# Varying an antibody Fv against a DUF1488 family protein

The target is a DUF1488 family protein from Burkholderiales: MTEHDDDPESDFIESPLSQSVFRNGVAVRVEIYGDSRGGWILEIVDAANTSHVWNEHFETDQQALAEALRALDEEPLTFLGRATDRPLN

The starting Fv, numbered sequentially along each chain: VH: EVQLQQPGPVLVKPGASVRMSCKASGYTSTLFLVNWVKQSHGKSLEWIGIILSRGGSTKYNQKFKGKATLTVDTSSSTAYMELNSLTSEDSAVYYCTRKDLPEPGEPAKYYWGQGTSVTVSS VL: DVVLTQTPLSLPVNIGDQASISCKSTKSLVDEDRVASLDWYLQKPGQSPQLLIYLVSNRFSGVPDRFSGSGSGTDFTLKISRVEAEDLGVYYCFQRDYGYTFGSGTKLEIK

The two are predicted to dock like this:
Amino acid sequence: MTEHDDDPESDFIESPLSQSVFRNGVAVRVEIYGDSRGGWILEIVDAANTSHVWNEHFETDQQALAEALRALDEEPLTFLGRATDRPLN
Amino acid sequence: EVQLQQPGPVLVKPGASVRMSCKASGYTSTLFLVNWVKQSHGKSLEWIGIILSRGGSTKYNQKFKGKATLTVDTSSSTAYMELNSLTSEDSAVYYCTRKDLPEPGEPAKYYWGQGTSVTVSS
Amino acid sequence: DVVLTQTPLSLPVNIGDQASISCKSTKSLVDEDRVASLDWYLQKPGQSPQLLIYLVSNRFSGVPDRFSGSGSGTDFTLKISRVEAEDLGVYYCFQRDYGYTFGSGTKLEIK
């Protein structure tokens, strides 16, 4: 049962698996987009609003999410994000 | 620096069609999303639809199906919207907004065009 | 269809005040432990809308830290900790979970 179904004729889909993730001390937003050709785009947006976009596309949105989680586990410092130009204290 | 260029005001007759462009200049990603938004005078914003540069995949607000057609030309970094069968209810400012999905390590960038004012005269 | 209802419709403030804007959805925007695809925009007088907050609480690039967003389910809030003159305009929430819809708008104005 899909709760995001607007129109069965649409061929652009934002995955309901898009989510915020806090993992290994790193907070990011995972964005996953799809189309009718079956390719899913994976983007991770870090706390400094830097996008990390995968060049490949994925057959399923679950595979895209799994890759995001793998990347956060294996390379957490890549997604740490830079502090703002106003450091705390 | 990326700038979104939309055409200036247009005046059209009822029943006609209009096609407006949304062109990015400067650095251009080949992977981008363009949304189109309608703002009637004194009213809230209405989302019309979205197009993905890869494959030209679209999703429309049901209200605008049959009214609006979205296309994209990635080689010129330009998105288009065509409105058909115009009536006075179509008189509005039409904005495009674009999300570039850049190379890794750069922030996702959002741009708004300044809008195209469409007036459908009686 | 999902309707986003903003309150108040008009919010008069003095410079330096805290401001709080509510956005309520007729349907819960997420099913589980996920964050809603709910954004906030500001349209300043004579300008196109600009993104302030995406995905409930993430400030977009260049947005001052006096802006903060929060909420879940059906209830979302934008707060401005110290209103400045440049903050005046109409604020819209926007959801992408069930179609794409804008809220009714909240005009932030001096008085």

All structures and binding effects here are model predictions, not experimental findings.

## CDR-H2, CDR-H3 and the light-chain loops

After VH p.Arg54Lys and VL p.Leu55Met, is the Fv predicted to bind more or less avidly?

Result: Less avidly, it seems. VH Arg54 packs on target Ile41 and His57 and hydrogen-bonds to His57 and the Gly39 backbone, while VL Leu55 rests on target Arg29. The variant has no reliable pose, so neither mutation can be singled out.

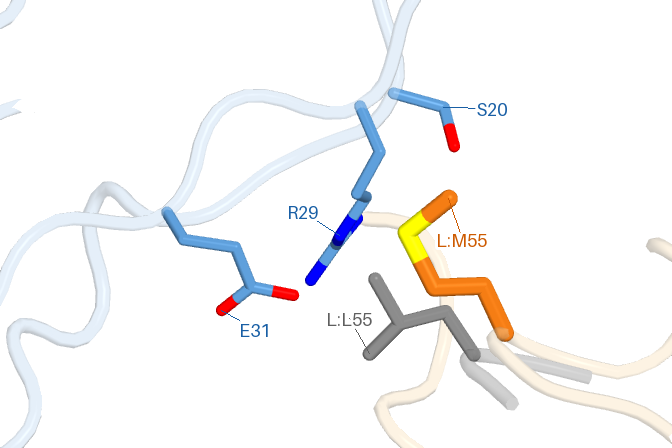
VL p.Leu55Met overlaid on the starting pose, with the old side chain gray, the new one orange, and target Ser20, Arg29 and Glu31 blue. These views use one predicted model apiece and draw its polar contacts as dashes; the text counts only contacts that most of the models share.

In the model, do VH p.Arg54Trp and VL p.Ser37Asn tighten or loosen the complex?

Result: Neither; it is about unchanged. VH Trp54 packs on target Tyr33, Asp35 and Ile41 and removes a positive charge near target Arg37, while VL Asn37 stays peripheral. Losses elsewhere, including VH Leu31 packing on target Ile41, may cancel any benefit. The starting design remains the current lead.

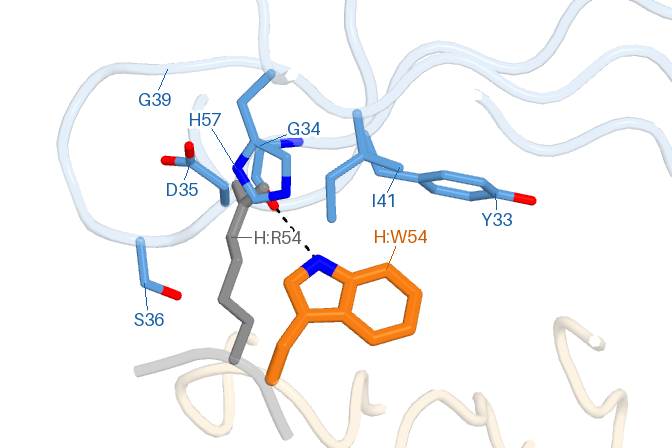
VH p.Arg54Trp among target Tyr33, Asp35 and Ile41.

Does the variant with VH p.Pro107Ile and VL p.Arg96Leu clear the current lead's bar for predicted binding?

Result: No, it falls far short, with no dependable pose. Both original residues make only glancing contact, VH Pro107 with target Asn49 to Ser51 and VL Arg96 with target Glu31. Removing a positive charge beside that glutamate may matter.

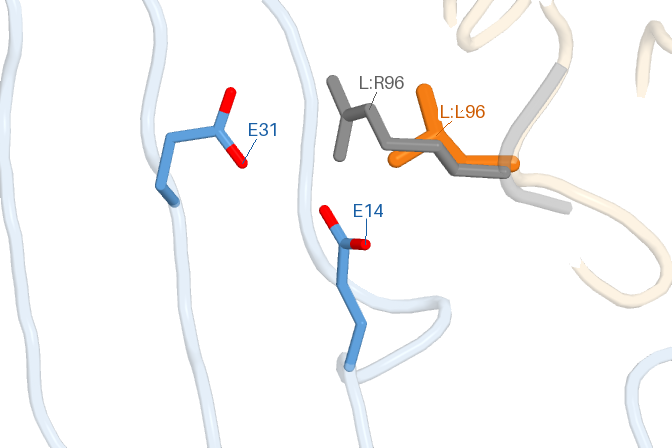
VL p.Arg96Leu overlaid on the starting pose, near target Glu14 and Glu31.

After VL p.Leu55Met and VL p.Arg96Leu, is modelled binding more or less avid?

Result: Much less avid, it seems, and the pose is again uncertain. Both variants lacking VL Arg96 drop sharply, which suggests its charge suits target Glu31, although that mutation is never tested alone.

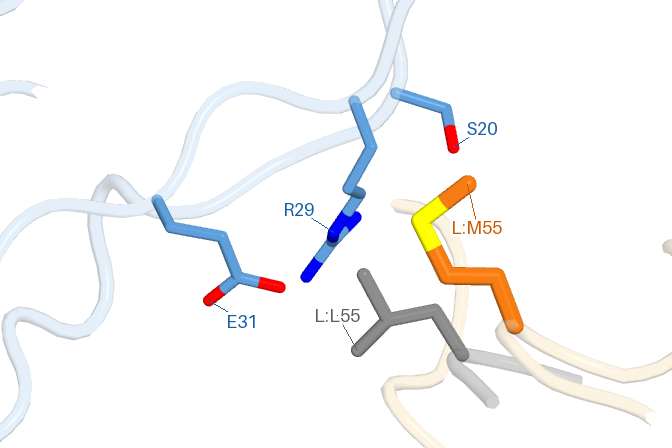
VL p.Leu55Met overlaid on the starting pose, near target Arg29 and Glu31.

Do VH p.Leu52Arg and VH p.Ser57Tyr tighten or loosen the computed complex?

Result: They loosen it greatly, leaving no trustworthy pose. VH Leu52 packs against target Phe12 and Ile41, and VH Ser57 against target Asp11 and Phe12. A charge in this greasy patch, or a bulky ring beside it, plausibly spoils the fit.

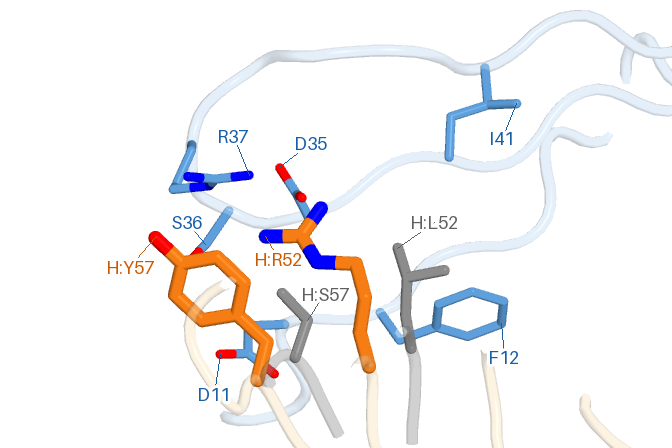
VH p.Leu52Arg and p.Ser57Tyr overlaid on the starting pose, by target Asp11, Phe12 and Ile41.

Is the variant with VH p.Arg54Asp and VH p.Gly55Leu predicted to be at least as good as the current lead?

Result: No, it falls short. The pose shifts, with VH Asp54 hydrogen-bonding to target Ser36 and VH Leu55 packing on target Asp35 and Ser36. These contacts may not repay the arginine's lost hold on target Gly39, Ile41 and His57.

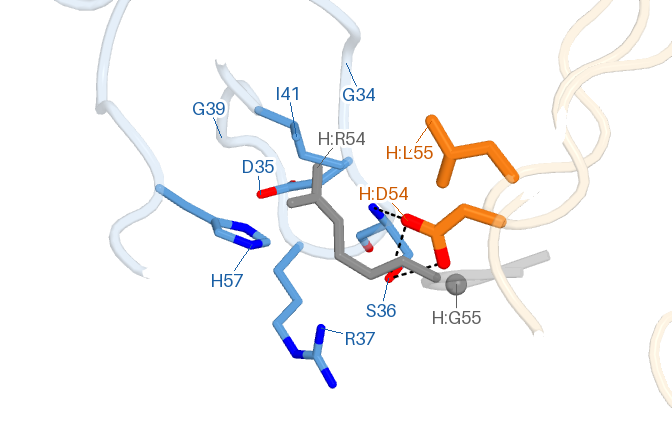
VH p.Arg54Asp and p.Gly55Leu near target Asp35, Ser36 and Ile41.

## The tips of CDR-H2 and CDR-H3

After VH p.Gly55Trp and VH p.Pro107Arg, is the Fv expected to bind more or less avidly?

Result: More avidly, it seems, and this variant becomes the current lead. VH Gly55 only brushes target Arg37, whereas in the shifted pose the tryptophan covers target Gly34, Asp35, Gly38 and Ile41. Glycines leave backbone exposed, a natural resting place for a flat ring. VH Arg107 adds a hydrogen bond to the target's Ala48 backbone, so either mutation could contribute.

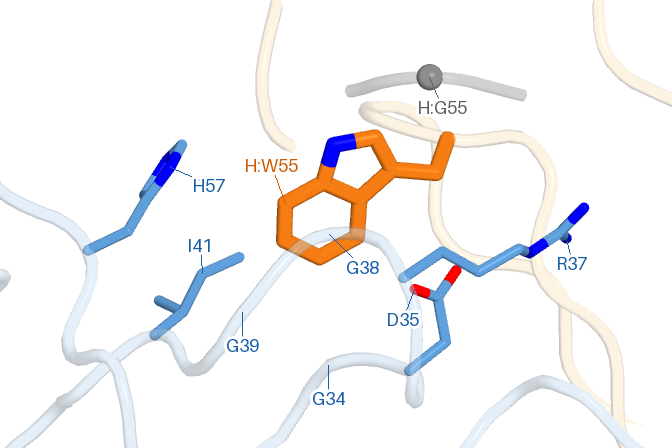
VH p.Gly55Trp with target Gly34, Asp35, Gly38 and Ile41.

In the model, does VH p.Pro104Ser tighten or loosen the complex?

Result: It tightens the complex and is carried forward. The proline grazes target Ser51 and Val53, and the serine only Ser51, so contacts do not explain the gain. Replacing a rigid proline may let the loop settle better.

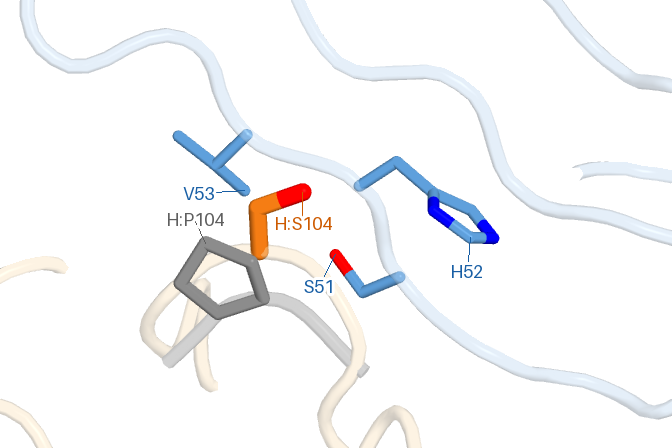
VH p.Pro104Ser beside target Ser51 and Val53.

Does the VH p.Trp55Pro variant keep up with the current lead in predicted binding?

Result: No, it falls behind. The tryptophan spreads across target Gly34, Asp35, Gly39, Ile41 and His57, while proline just skims Asp35. VH Ser57 also loses its hydrogen bond to that aspartate. This single mutation supports a role for the broad ring, though proline may also distort the loop.

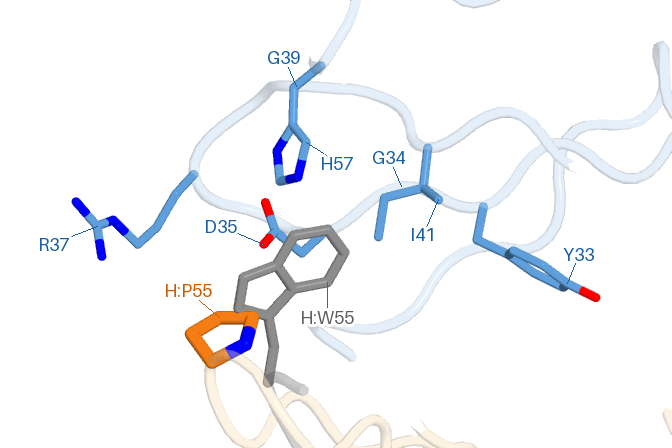
VH p.Trp55Pro near target Gly34, Asp35, Ile41 and His57.

## CDR-L3 and the heavy-chain loops

After VL p.Tyr100Phe, is computed binding more or less avid?

Result: Apparently neither; binding looks unchanged, and the current lead stays. Without the hydroxyl, the hydrogen bond to target Glu14 disappears and the ring hardly reaches it. That bond may be dispensable, or offset by new contacts such as a salt bridge from VH Lys65 to target Asp7.

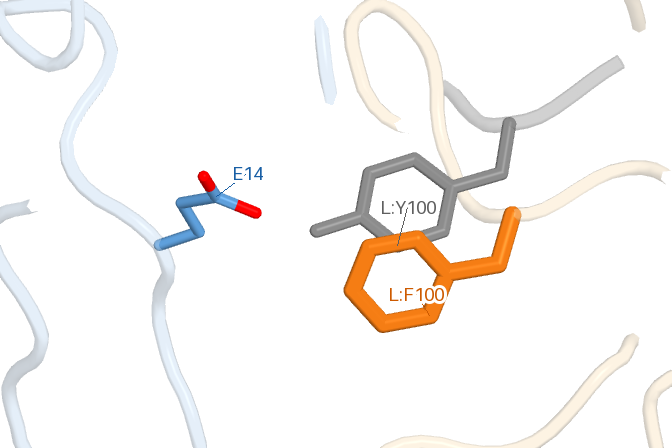
VL p.Tyr100Phe beside target Glu14.

Do VH p.Leu101Asn and VH p.Pro102Tyr tighten or loosen the modelled complex?

Result: They loosen it. VH Leu101 packs on target Tyr33 and Glu43, whereas asparagine hydrogen-bonds to Tyr33 and leans on Val53. VH Tyr102 gives up the proline's packing on target Ser51, and VH Ala108 loses its backbone bond to target Asn49. The loop probably fits this strand edge less well.

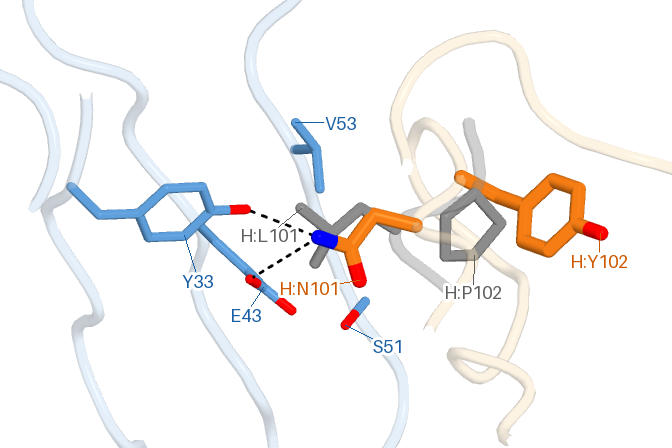
VH p.Leu101Asn and p.Pro102Tyr with target Tyr33, Glu43, Ser51 and Val53.

Does the variant with VH p.Leu31Ile and VH p.Arg54Trp meet the current lead's standard in the predictions?

Result: No, it falls short. VH Trp54 keeps the arginine's packing on target Ile41 and adds His57, but VH Ile31 loses the leucine's contact with Ile41. Since an earlier variant tolerates Trp54, the isoleucine's different branching is a suspect, though the tryptophan now has a bulky neighbor in VH Trp55.

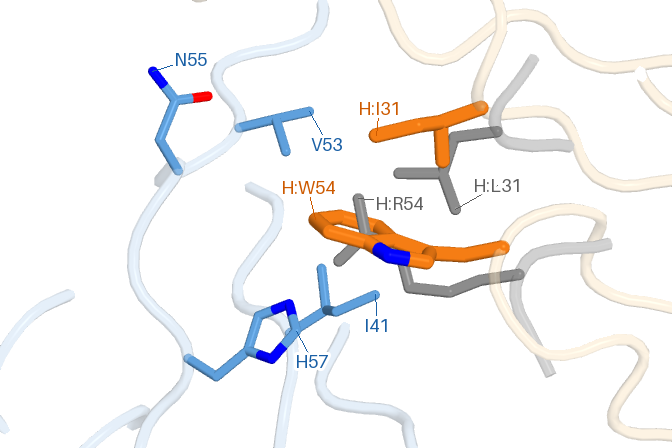
VH p.Leu31Ile and p.Arg54Trp near target Ile41 and His57.

After VH p.Leu33Met and VH p.Ser57Leu, is the Fv predicted to bind more or less avidly?

Result: Less avidly, it seems. VH Met33 keeps the leucine's contact with target Tyr33 but loses Phe12. VH Leu57 touches more of the target than serine does, yet cannot make its hydrogen bond to target Asp35. Either loss could outweigh the added packing.

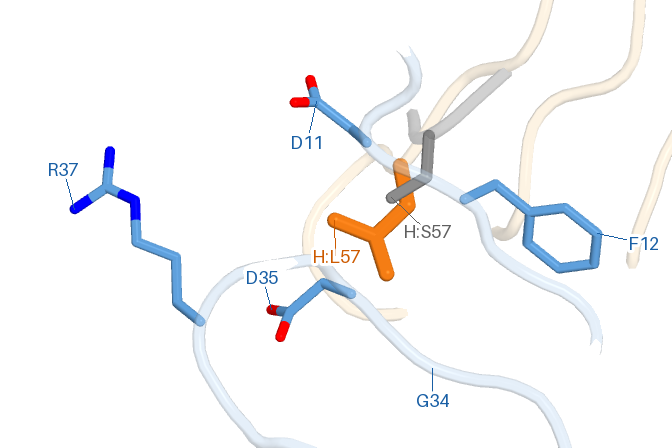
VH p.Ser57Leu among target Asp11, Phe12, Gly34 and Asp35.

In the model, do VH p.Arg107Trp and VH p.Tyr110Ser tighten or loosen the complex?

Result: They loosen it considerably. Both original side chains touch the target only lightly, around Asn49. VH Trp107 packs on target Thr50, but VH Ser110 makes no lasting contact, and backbone bonds from VH Glu106 and Ala108 to target Ser51 and Asn49 vanish. The mutations may unsettle the loop's shape.

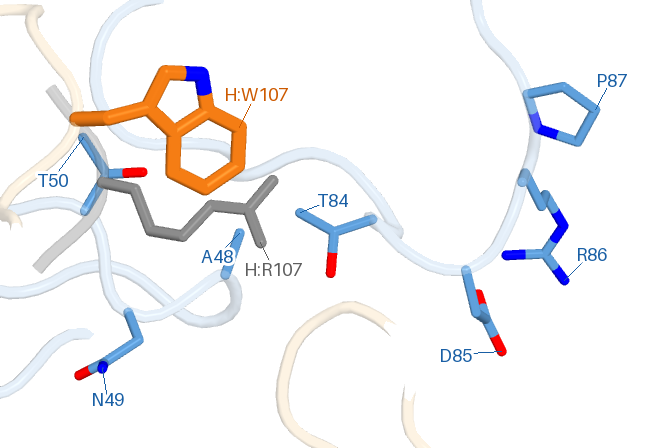
VH p.Arg107Trp near target Ala48, Asn49 and Thr50.

## CDR-L1 and the VL framework

Does the variant with VL p.Arg34Gln and VL p.Tyr54Gly clear the current lead's bar for predicted binding?

Result: Yes, and far surpasses it, so both mutations are kept. VL Arg34 packs only on target Gln19, while glutamine also packs on Ser20 and hydrogen-bonds to its backbone. VL Gly54 sacrifices the tyrosine's bond to the target's Ala47 backbone, but may make room, since VL Leu55 now reaches target Val45. The credit cannot be divided. The same two CDR-H3 backbone bonds vanish here too, so they appear not to be essential.

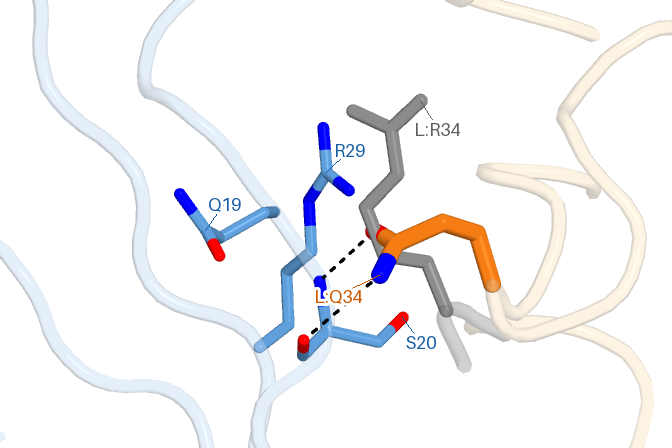
VL p.Arg34Gln near target Gln19, Ser20 and Arg29, with the previous binder overlaid on the new pose.

## What the target wants from a binder

The best design carries VH p.Gly55Trp, p.Pro104Ser and p.Pro107Arg with VL p.Arg34Gln and p.Tyr54Gly. Its predicted binding is far better than the starting design's, and its modelled interface is confident.

Its sequence: VH: EVQLQQPGPVLVKPGASVRMSCKASGYTSTLFLVNWVKQSHGKSLEWIGIILSRWGSTKYNQKFKGKATLTVDTSSSTAYMELNSLTSEDSAVYYCTRKDLPESGERAKYYWGQGTSVTVSS VL: DVVLTQTPLSLPVNIGDQASISCKSTKSLVDEDQVASLDWYLQKPGQSPQLLIGLVSNRFSGVPDRFSGSGSGTDFTLKISRVEAEDLGVYYCFQRDYGYTFGSGTKLEIK

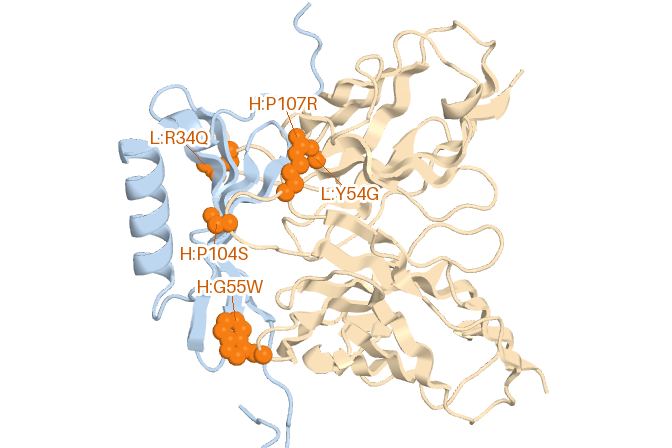
The final complex, with the target pale blue, the binder pale orange and the mutated side chains as orange spheres.

The predictions favor nonpolar side chains around target Phe12, Tyr33 and Ile41, supplied by VH Leu31, Leu33, Ile50 and Leu52. Alongside them, they favor a broad ring at VH 55 over the glycine-rich turn and a small hydrogen-bonding residue at VH 57 for target Asp35.

The target's glutamates take positive partners in the final model: Glu14 pairs with VH Lys59, Glu43 with VH Lys99 and Glu31 with VL Arg96. The predictions also favor serine over proline at VH 104 and, as a pair, a neutral polar side chain at VL 34 with glycine at VL 54.

Proline at VH 55 is the one mutation disfavored on its own. Evidence from paired mutations also argues against charge at VH 52, bulk at VH 57, removing the charge at VL 96, and replacing VH Leu101 with Pro102 or VH Arg107 with Tyr110 in the combinations tried.